# A nanobody against a YunC family protein

The target is a YunC family protein from Methanogenium.

Target sequence: MTDEKITIGGEEFVCSIIPAGPVNIVFAANDSGLVGCGAIDVTALAGFGYAAARIRPPDGHTSVATADDLMRGIIKEANPIAEEKGVRVGMTGEEALALLG

Starting nanobody, numbered sequentially along the chain: QVQLQESGGGLVQPGGSLRLSCAASGSTSNIEYFGWYRQDPGKGRELVALITTSGKTAYAGSVKGRFTISRDNAKNTVYLEMSSLKPEDTAVYYCNALVEESKDDYPRFWGQGTQVTVSS

Predicted complex (target, then binder):
């Protein structure tokens, strides 16, 4: 697995890439919130008061494999805490991270 | 269908100011948010600022404190106030709108772009 720091909107996130059989589990997170691949249970994270959203892969990709895929992916679901911060379905991961930070 | 038209670009000296406008027309009632992106030749588009229907904003770190995004809902227009401009801000600036067509259909529309040149 790999962790890398990324900076979005002047705020740091840690992007983690964890091999899980045929796919990667990919998410970028800080204290304010998380954007992750489709395997992330964003509803469960709302129960902890944590803003979270999940993406589908960018066009032409079958899965979210990299930090770039995450940033270019399209938000498919956001929990109510993320929505309060302005995250909406249809945004890119980068746009959602910018709102979360 | 939404059409976006940017205006307000131009040549400005370092330290100067510009105001970009983006007028939306067509089926504008379902716009979820507006964004400004910029692009250097040969590179991908970089997020500059966004504003949601509820008024939440976000900015690229390189422009925080110098640029302000705002919107006029009555005119379906979004603005980017740029101050303390630097040569590094030179780019084509694109307006972008995310629209909800249905609960699973969120098309994105782009303007044609407006050139901002900050000459040193």
């Amino acid at each position: 697995m790999t962790d890398e720091k990324i900076t979005i909107g002047g705020e740091e996130f840690v992007c983690s890439i964890i091999p899980a059989g045929p796919v990667n589990i990919v998410f970028a997170a800080n204290d304010s919130g998380l954007v992750g691949c489709g395997a992330i249970d964003v509803t469960a994270l709302a129960g902890f008061g944590y803003a979270a959203a999940r993406i589908r892969p960018p066009d032409g990709h079958t899965s979210v494999a990299t930090a770039d895929d995450l940033m270019r992916g399209i938000i498919k679901e956001a929990n109510p805490i993320a929505e309060e911060k302005g995250v909406r379905v249809g945004m890119t991961g980068e746009e959602a991270l910018a709102l979360l930070g | 269908q939404v059409q976006l038209q940017e205006s307000g670009g131009g040549l400005v000296q370092p330290g100067g100011s510009l105001r970009l406008s983006c007028a939306a027309s067509g089926s504008t009632s379902n716009i979820e948010y507006f964004g400004w992106y910029r692009q250097d030749p040969g590179k991908g588009r970089e997020l500059v600022a966004l504003i949601t229907t509820s008024g939440k904003t976000a900015y690229a770190g390189s422009v925080k404190g110098r640029f302000t995004i705002s919107r006029d809902n009555a005119k379906n227009t979004v603005y980017l106030e740029m101050s303390s401009l630097k040569p590094e801000d030179t780019a084509v600036y694109y307006c972008n709108a995310l629209v909800e067509e249905s609960k699973d259909d969120y098309p994105r529309f782009w303007g044609q772009g407006t050139q901002v040149t900050v000459s040193s």

The structures and outcomes described here all come from computational prediction, and no binding has been measured.

## CDR3 and CDR2 at the target's loop and helix

Round 1 changes the binder's leucine 98 to tryptophan. This CDR3 leucine rests against Gly90 and Met91 in a target loop. The mutant is predicted to bind far more weakly than the parent sequence, here the starting design. No reliable binding pose emerges, suggesting that the indole ring is too large for this space.

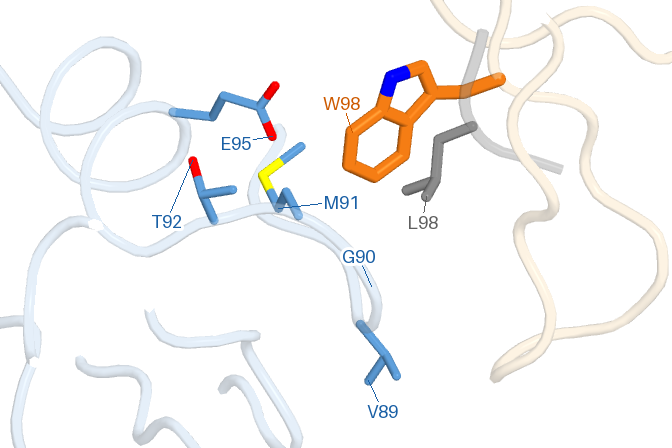
Leucine 98 to tryptophan near target Gly90 and Met91, with the old side chain gray, the new one orange and target residues blue. Each close-up shows one of several predicted models, with close polar atoms joined by dashes; the text follows the consensus of the predictions, so the two can differ.

Round 2 combines leucine 50 to glutamine, threonine 52 to tyrosine and arginine 108 to proline. In CDR2, Leu50 lies against the target's helical Glu95 and Leu99, and Thr52 against its Gly86. Arg108, in CDR3, forms a salt bridge with that same Glu95. The mutant is expected to bind much less avidly than the parent sequence. The model cannot place it with confidence; lost hydrophobic packing, crowding and the missing charge could each contribute.

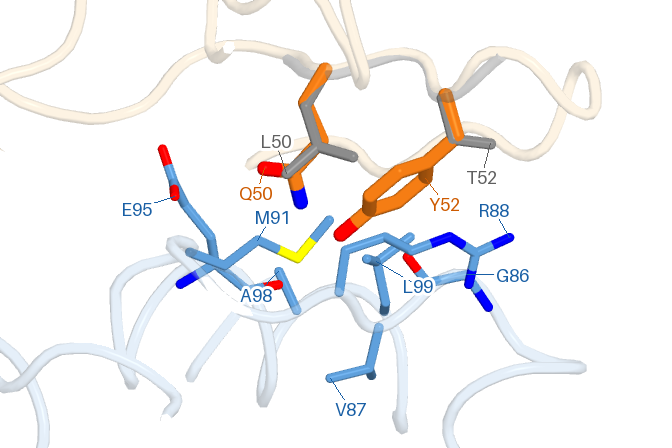
Leucine 50 to glutamine and threonine 52 to tyrosine, overlaid on the earlier pose near target Gly86, Glu95 and Leu99.

Round 3 makes lysine 56 to leucine, alanine 58 to phenylalanine and arginine 108 to histidine. Lys56 touches target Gly86, Ala58 sits against target Ala98 and Leu99, and Arg108 pairs with target Glu95. Predicted affinity falls steeply, and the pose becomes uncertain. Histidine, shorter and mostly uncharged, probably cannot replace arginine, while phenylalanine may crowd the helix.

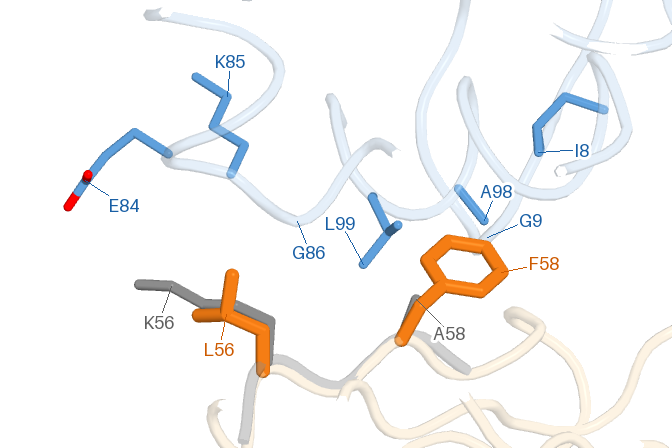
Lysine 56 to leucine and alanine 58 to phenylalanine, overlaid on the earlier pose near target Gly86, Ala98 and Leu99.

Round 4 brings alanine 58 to serine, tyrosine 106 to isoleucine and arginine 108 to asparagine. Besides the helix contacts of Ala58 and Arg108, this involves CDR3's Tyr106, which covers target Val89 and Gly90. In the model, these mutations appear to compromise binding severely. No dependable pose remains, perhaps because CDR3 gives up both an aromatic face and a positive charge.

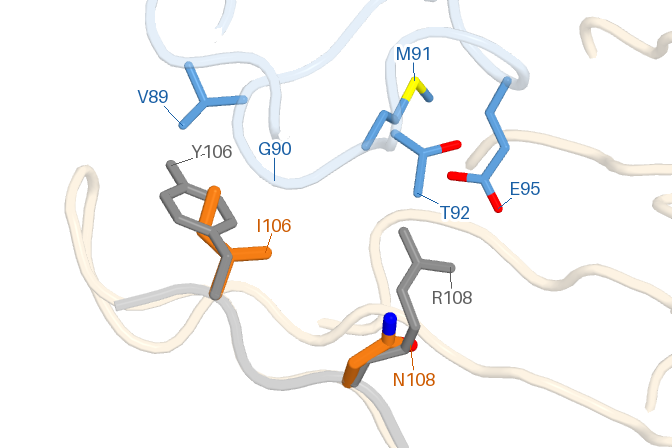
Tyrosine 106 to isoleucine and arginine 108 to asparagine, overlaid on the earlier pose near target Val89, Gly90 and Glu95.

Round 5 revisits those three contacts with alanine 58 to valine, tyrosine 106 to threonine and arginine 108 to leucine. This binder is predicted to underperform the parent sequence by a wide margin. Its placement is unresolved. Leucine cannot pair with a carboxylate, although the other two mutations may share the responsibility.

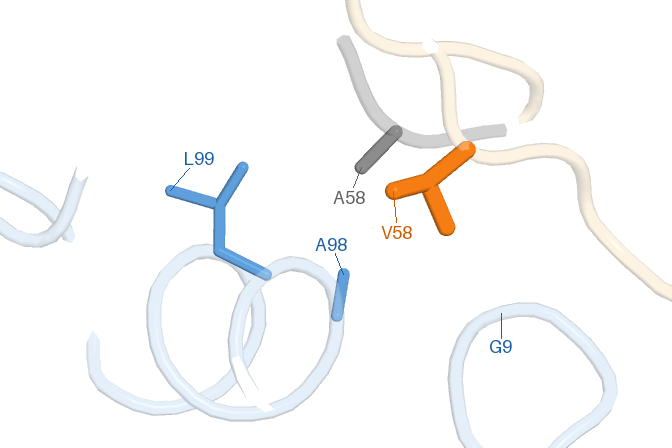
Alanine 58 to valine beside target Ala98 and Leu99.

Round 6 changes only arginine 108 to threonine, at the salt bridge to target Glu95. The mutant should, by prediction, bind far less avidly. Thr108 makes no lasting contact with the target. This single mutation suggests that arginine's reach and charge are central, and that losing them could be enough to account for rounds 2 to 5.

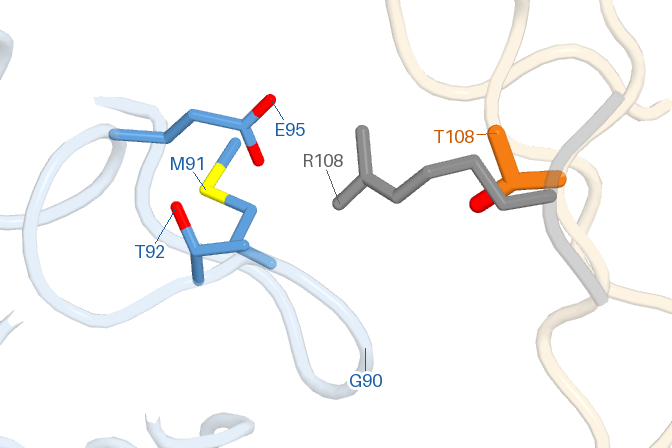
Arginine 108 to threonine near target Gly90, Thr92 and Glu95.

## CDR3 position 98 and the CDR2 strand

Round 7 changes leucine 98 to asparagine, where the leucine lies against target Gly90 and Met91. Computed affinity moves upward, and this mutant becomes the parent sequence. Asn98 has no persistent target contact, so the contacts do not explain the gain. Taken with round 1, the position seems to tolerate a smaller side chain better than a much larger one.

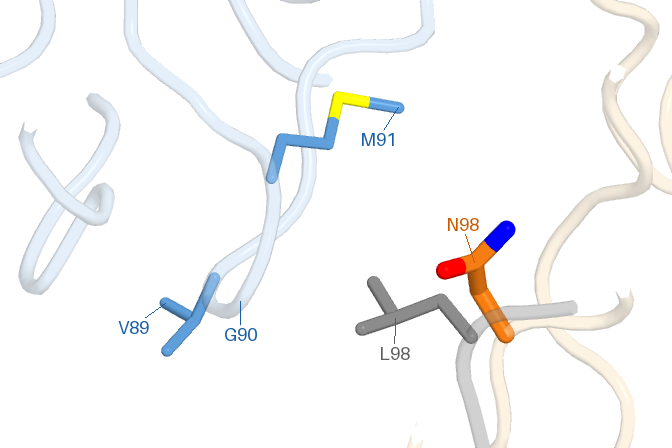
Leucine 98 to asparagine near target Val89, Gly90 and Met91.

Round 8 combines alanine 58 to serine, tyrosine 59 to tryptophan and tyrosine 106 to valine. Ala58 meets target Ala98 and Leu99, Tyr59 grazes target Gly9, and Tyr106 covers target Val89 and Gly90. The combination appears to weaken modelled binding drastically, leaving no trustworthy pose. Arg108 is still present, so at least one of these three positions probably matters as well.

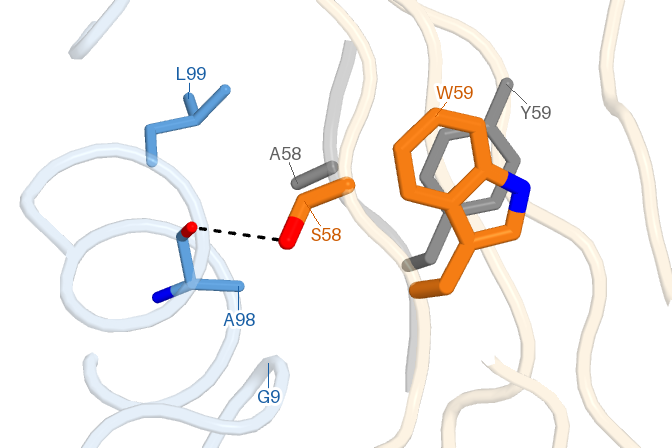
Alanine 58 to serine and tyrosine 59 to tryptophan near target Gly9, Ala98 and Leu99.

Round 9 makes alanine 58 to leucine, tyrosine 106 to asparagine and arginine 108 to histidine, altering the contacts with the target's helix and its Val89 and Gly90. The binder is predicted to fall far short of the parent sequence. It finds no convincing pose, and the likely cost of removing Arg108 obscures the other two effects.

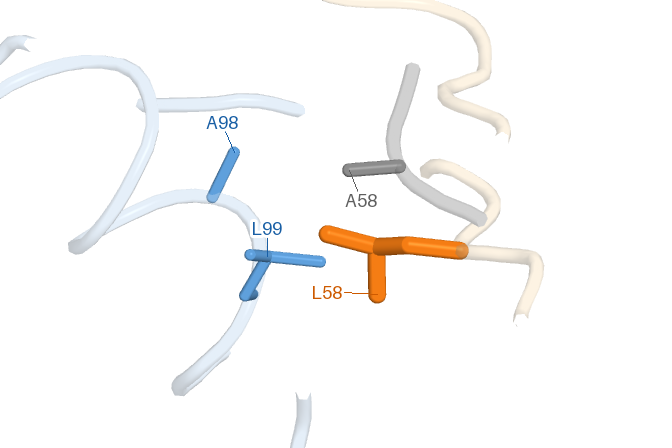
Alanine 58 to leucine beside target Ala98 and Leu99.

Round 10 introduces leucine 50 to lysine, threonine 57 to aspartate and arginine 108 to asparagine. Leu50 rests on target Glu95 and Leu99, Thr57 brushes Leu99, and Arg108 pairs with Glu95. Much weaker binding is expected, and the pose is again uncertain. A lysine near Glu95 apparently cannot stand in for the arginine in this combination, which also puts charges beside a hydrophobic leucine.

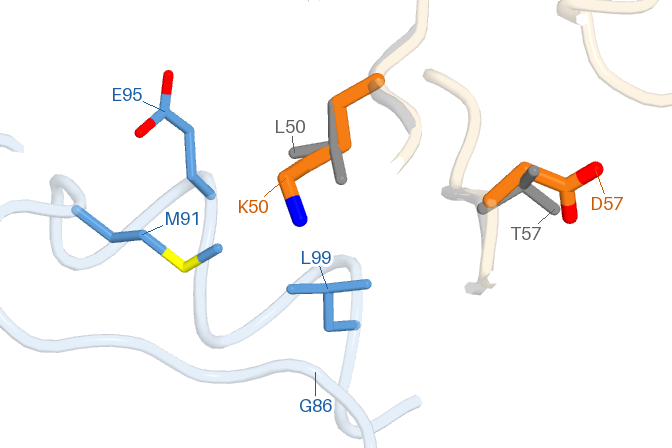
Leucine 50 to lysine and threonine 57 to aspartate, overlaid on the earlier pose near target Glu95 and Leu99.

## The surface around target Gly86, Met91 and Glu95

Round 11 combines tyrosine 33 to leucine, threonine 52 to serine and tyrosine 59 to arginine. Tyr33, in CDR1, lies against target Met91 and Glu95 and hydrogen-bonds to the latter. Thr52 now only skims target Gly86 and Met91, and Tyr59 skims Gly9. Predicted affinity moves downward.

Leu33 keeps the packing without the hydrogen bond, Ser52 grazes only target Gly86, and Arg59 grazes target Gly9 and Gly10. The binder's Leu47 also loses target Glu95, and its Leu50 loses target Leu99. A looser fit along the helix may explain the decline, though no single mutation can be blamed.

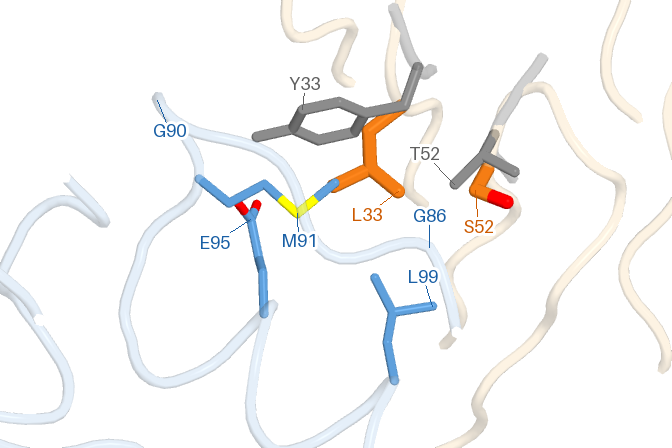
Tyrosine 33 to leucine and threonine 52 to serine near target Gly86, Met91 and Glu95.

Round 12 makes lysine 56 to arginine, tyrosine 106 to isoleucine and arginine 108 to leucine. Lys56 lies along target Lys85 and Gly86, while the CDR3 pair meets target Val89, Gly90 and Glu95. The model indicates a severe loss of binding and offers no firm pose. Position 56 keeps its charge, so the CDR3 mutations are the likelier cause.

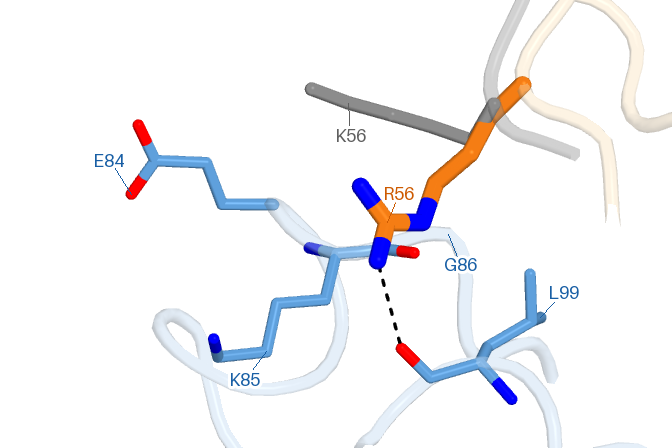
Lysine 56 to arginine beside target Lys85 and Gly86.

Round 13 changes arginine 108 to phenylalanine alone, replacing the partner of target Glu95. This binder is predicted to perform far below the parent sequence, with no credible pose. Since both a small polar residue and a large aromatic one fare badly, the position probably needs arginine's charge and hydrogen bonding, which bulk cannot supply.

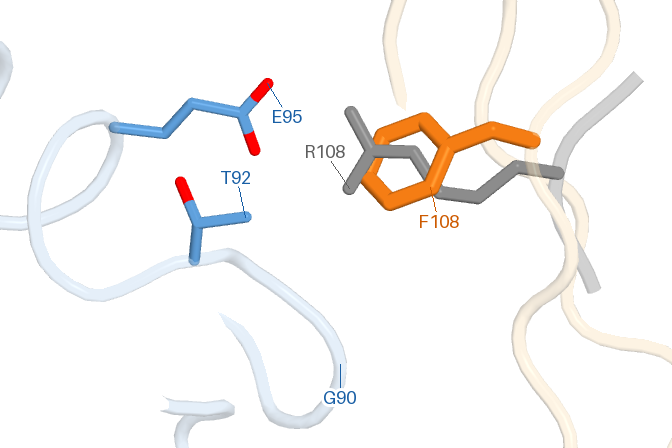
Arginine 108 to phenylalanine near target Gly90, Thr92 and Glu95.

Round 14 combines tyrosine 33 to asparagine, threonine 52 to tryptophan and alanine 58 to methionine. The old residues touch, respectively, target Met91 and Glu95, the edges of Gly86 and Met91, and Ala98 and Leu99. The mutant is expected to bind far less avidly and cannot be placed reliably. Asparagine offers Met91 little nonpolar surface, and the two larger side chains may hold the proteins apart.

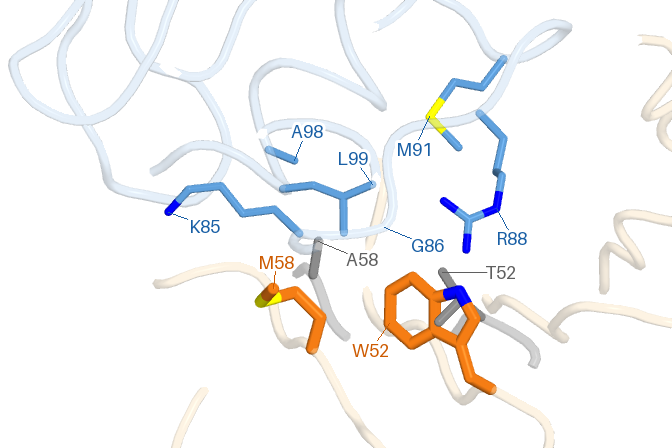
Threonine 52 to tryptophan and alanine 58 to methionine near target Gly86, Met91, Ala98 and Leu99.

## The CDR2 turn and neighboring CDR1

Round 15 changes serine 54 to asparagine, at a CDR2 position with no stable target contact. Predicted affinity barely moves, and the parent sequence is retained. Asn54 gains a hydrogen bond to target Arg88, but such a bond may do little more than replace one with water.

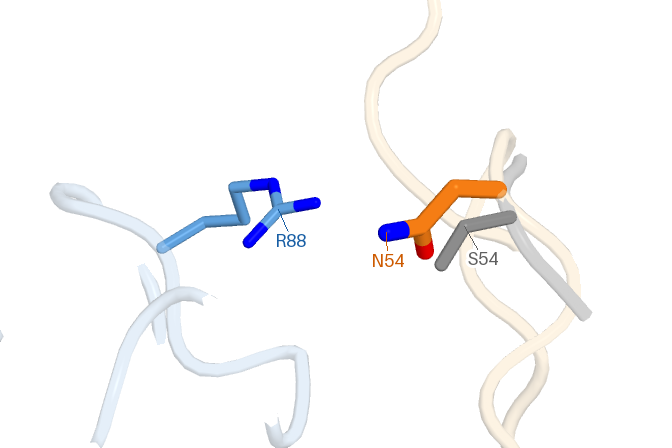
Serine 54 to asparagine beside target Arg88.

Round 16 makes threonine 53 to aspartate, serine 54 to asparagine and lysine 103 to glutamate. None of the old residues touches the target consistently. Together the mutations appear to boost modelled binding, and all three enter the parent sequence.

Asp53 forms a salt bridge with target Arg88, and Asn54 hydrogen-bonds to Arg88 and the backbone of target Glu84. The binder's Glu32 now packs against Arg88, and its Thr52 against target Leu99. Because Asn54 alone is neutral, the new charge pair is a plausible source of the gain, although Glu103, which stays out of steady contact, could act indirectly.

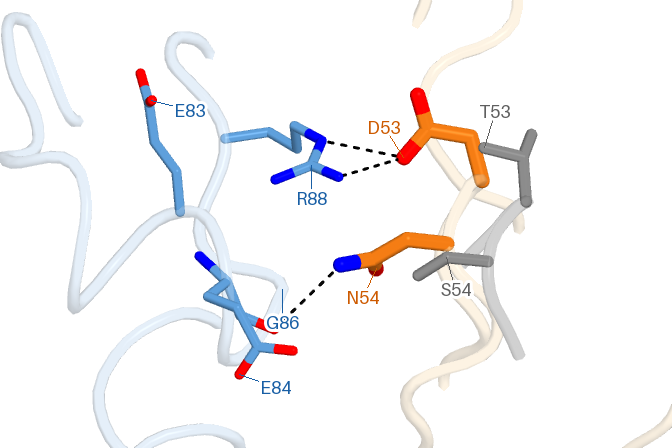
Threonine 53 to aspartate and serine 54 to asparagine near target Glu83, Glu84 and Arg88.

Round 17 combines threonine 28 to isoleucine, tyrosine 33 to methionine and asparagine 98 to leucine. Thr28 has no regular target contact, Tyr33 packs against target Met91 and Glu95 with a hydrogen bond to the glutamate, and Asn98 now brushes target Val89 and Gly90. This binder is predicted to outperform the parent sequence and takes its place.

Ile28 makes no steady contact, Met33 keeps the packing without the hydrogen bond, and Leu98 again meets target Gly90 and Met91. Nonpolar cover around Met91 may be the benefit, but the three effects are not separated. Given round 7, the preference at position 98 may depend on its neighbors, and the hydrogen bond lost in round 11 now looks dispensable.

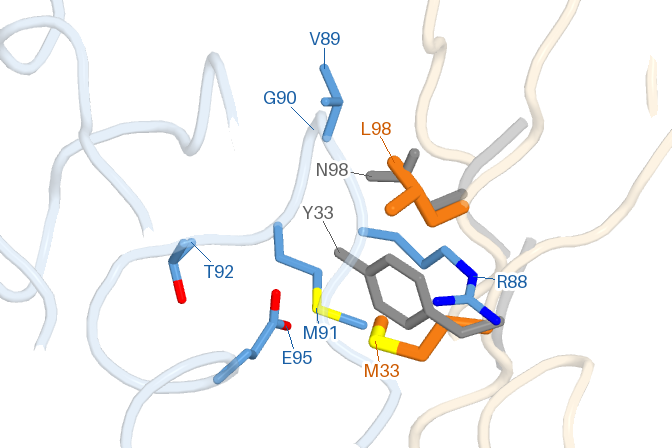
Tyrosine 33 to methionine and asparagine 98 to leucine near target Gly90, Met91 and Glu95.

Round 18 makes threonine 52 to glutamate, aspartate 53 to asparagine and asparagine 54 to threonine. Thr52 touches target Gly86 and Leu99, Asp53 pairs with target Arg88, and Asn54 hydrogen-bonds to Arg88 and the backbone of target Glu83 and Glu84. The mutant is expected to bind much less avidly than the parent sequence.

Glu52 lies against target Gly86 and Met91, Asn53 loses steady contact, and Thr54 only grazes Arg88. The binder's Glu32 no longer packs on that arginine, while its Leu47 picks up target Glu94. Dismantling the network around Arg88 probably causes the loss, and an acid one position earlier does not appear to compensate.

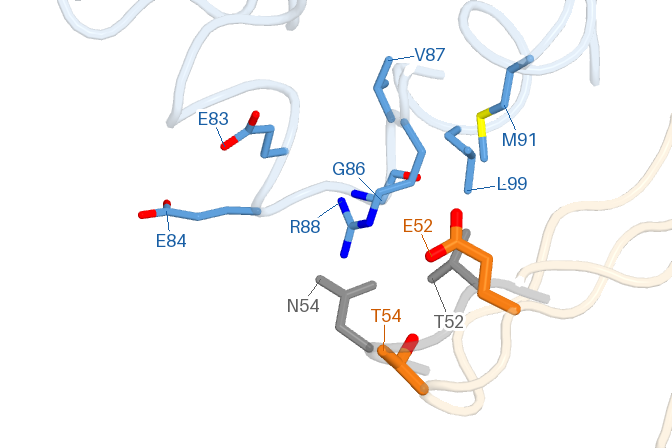
Threonine 52 to glutamate and asparagine 54 to threonine near target Glu84, Gly86, Arg88 and Met91.

## The interface as a whole

The best design comes from round 17. It has a confidently modelled interface and is predicted to bind far better than the starting nanobody, from which it differs by Ile28, Met33, Asp53, Asn54 and Glu103.

Final sequence: QVQLQESGGGLVQPGGSLRLSCAASGSISNIEMFGWYRQDPGKGRELVALITDNGKTAYAGSVKGRFTISRDNAKNTVYLEMSSLKPEDTAVYYCNALVEESEDDYPRFWGQGTQVTVSS

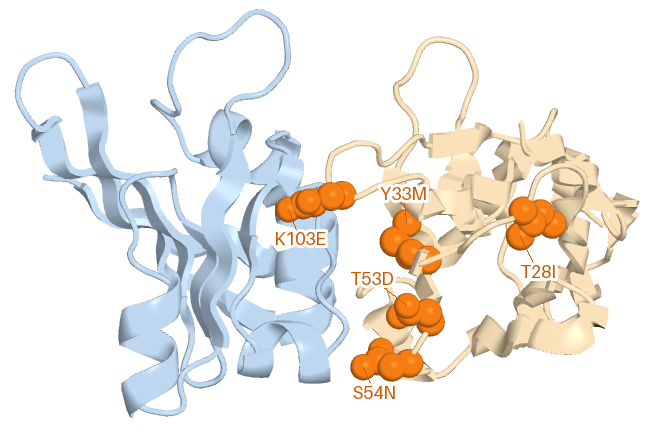
The final complex, with the target pale blue, the binder pale orange and side chains that differ from the start as orange spheres.

The predictions favor a binder that complements two target charges. Target Glu95 calls for arginine at position 108, which in the final model also hydrogen-bonds to the backbone of target Gly90. Framework Tyr37 and Leu47 support the glutamate with a hydrogen bond and packing. Target Arg88 is best served by an acid at 53 together with asparagine at 54, with the binder's Glu32 alongside.

Between these charges, the models favor moderately sized nonpolar side chains: Met33 and Leu98 against target Met91, and Leu50 against target Leu99. Asparagine is also tolerated at 98. Compact Thr52 and Ala58, and aromatic Tyr106 against target Val89, are worth keeping, although their replacements appear only in combinations. At the rim, the binder's Lys56 lies on target Lys85 and Gly86, and its Lys64 reaches the backbone of target Gly9.

The predictions argue most clearly against replacing Arg108, placing tryptophan at 98, or remodeling positions 52 to 54 so that target Arg88 loses its partners.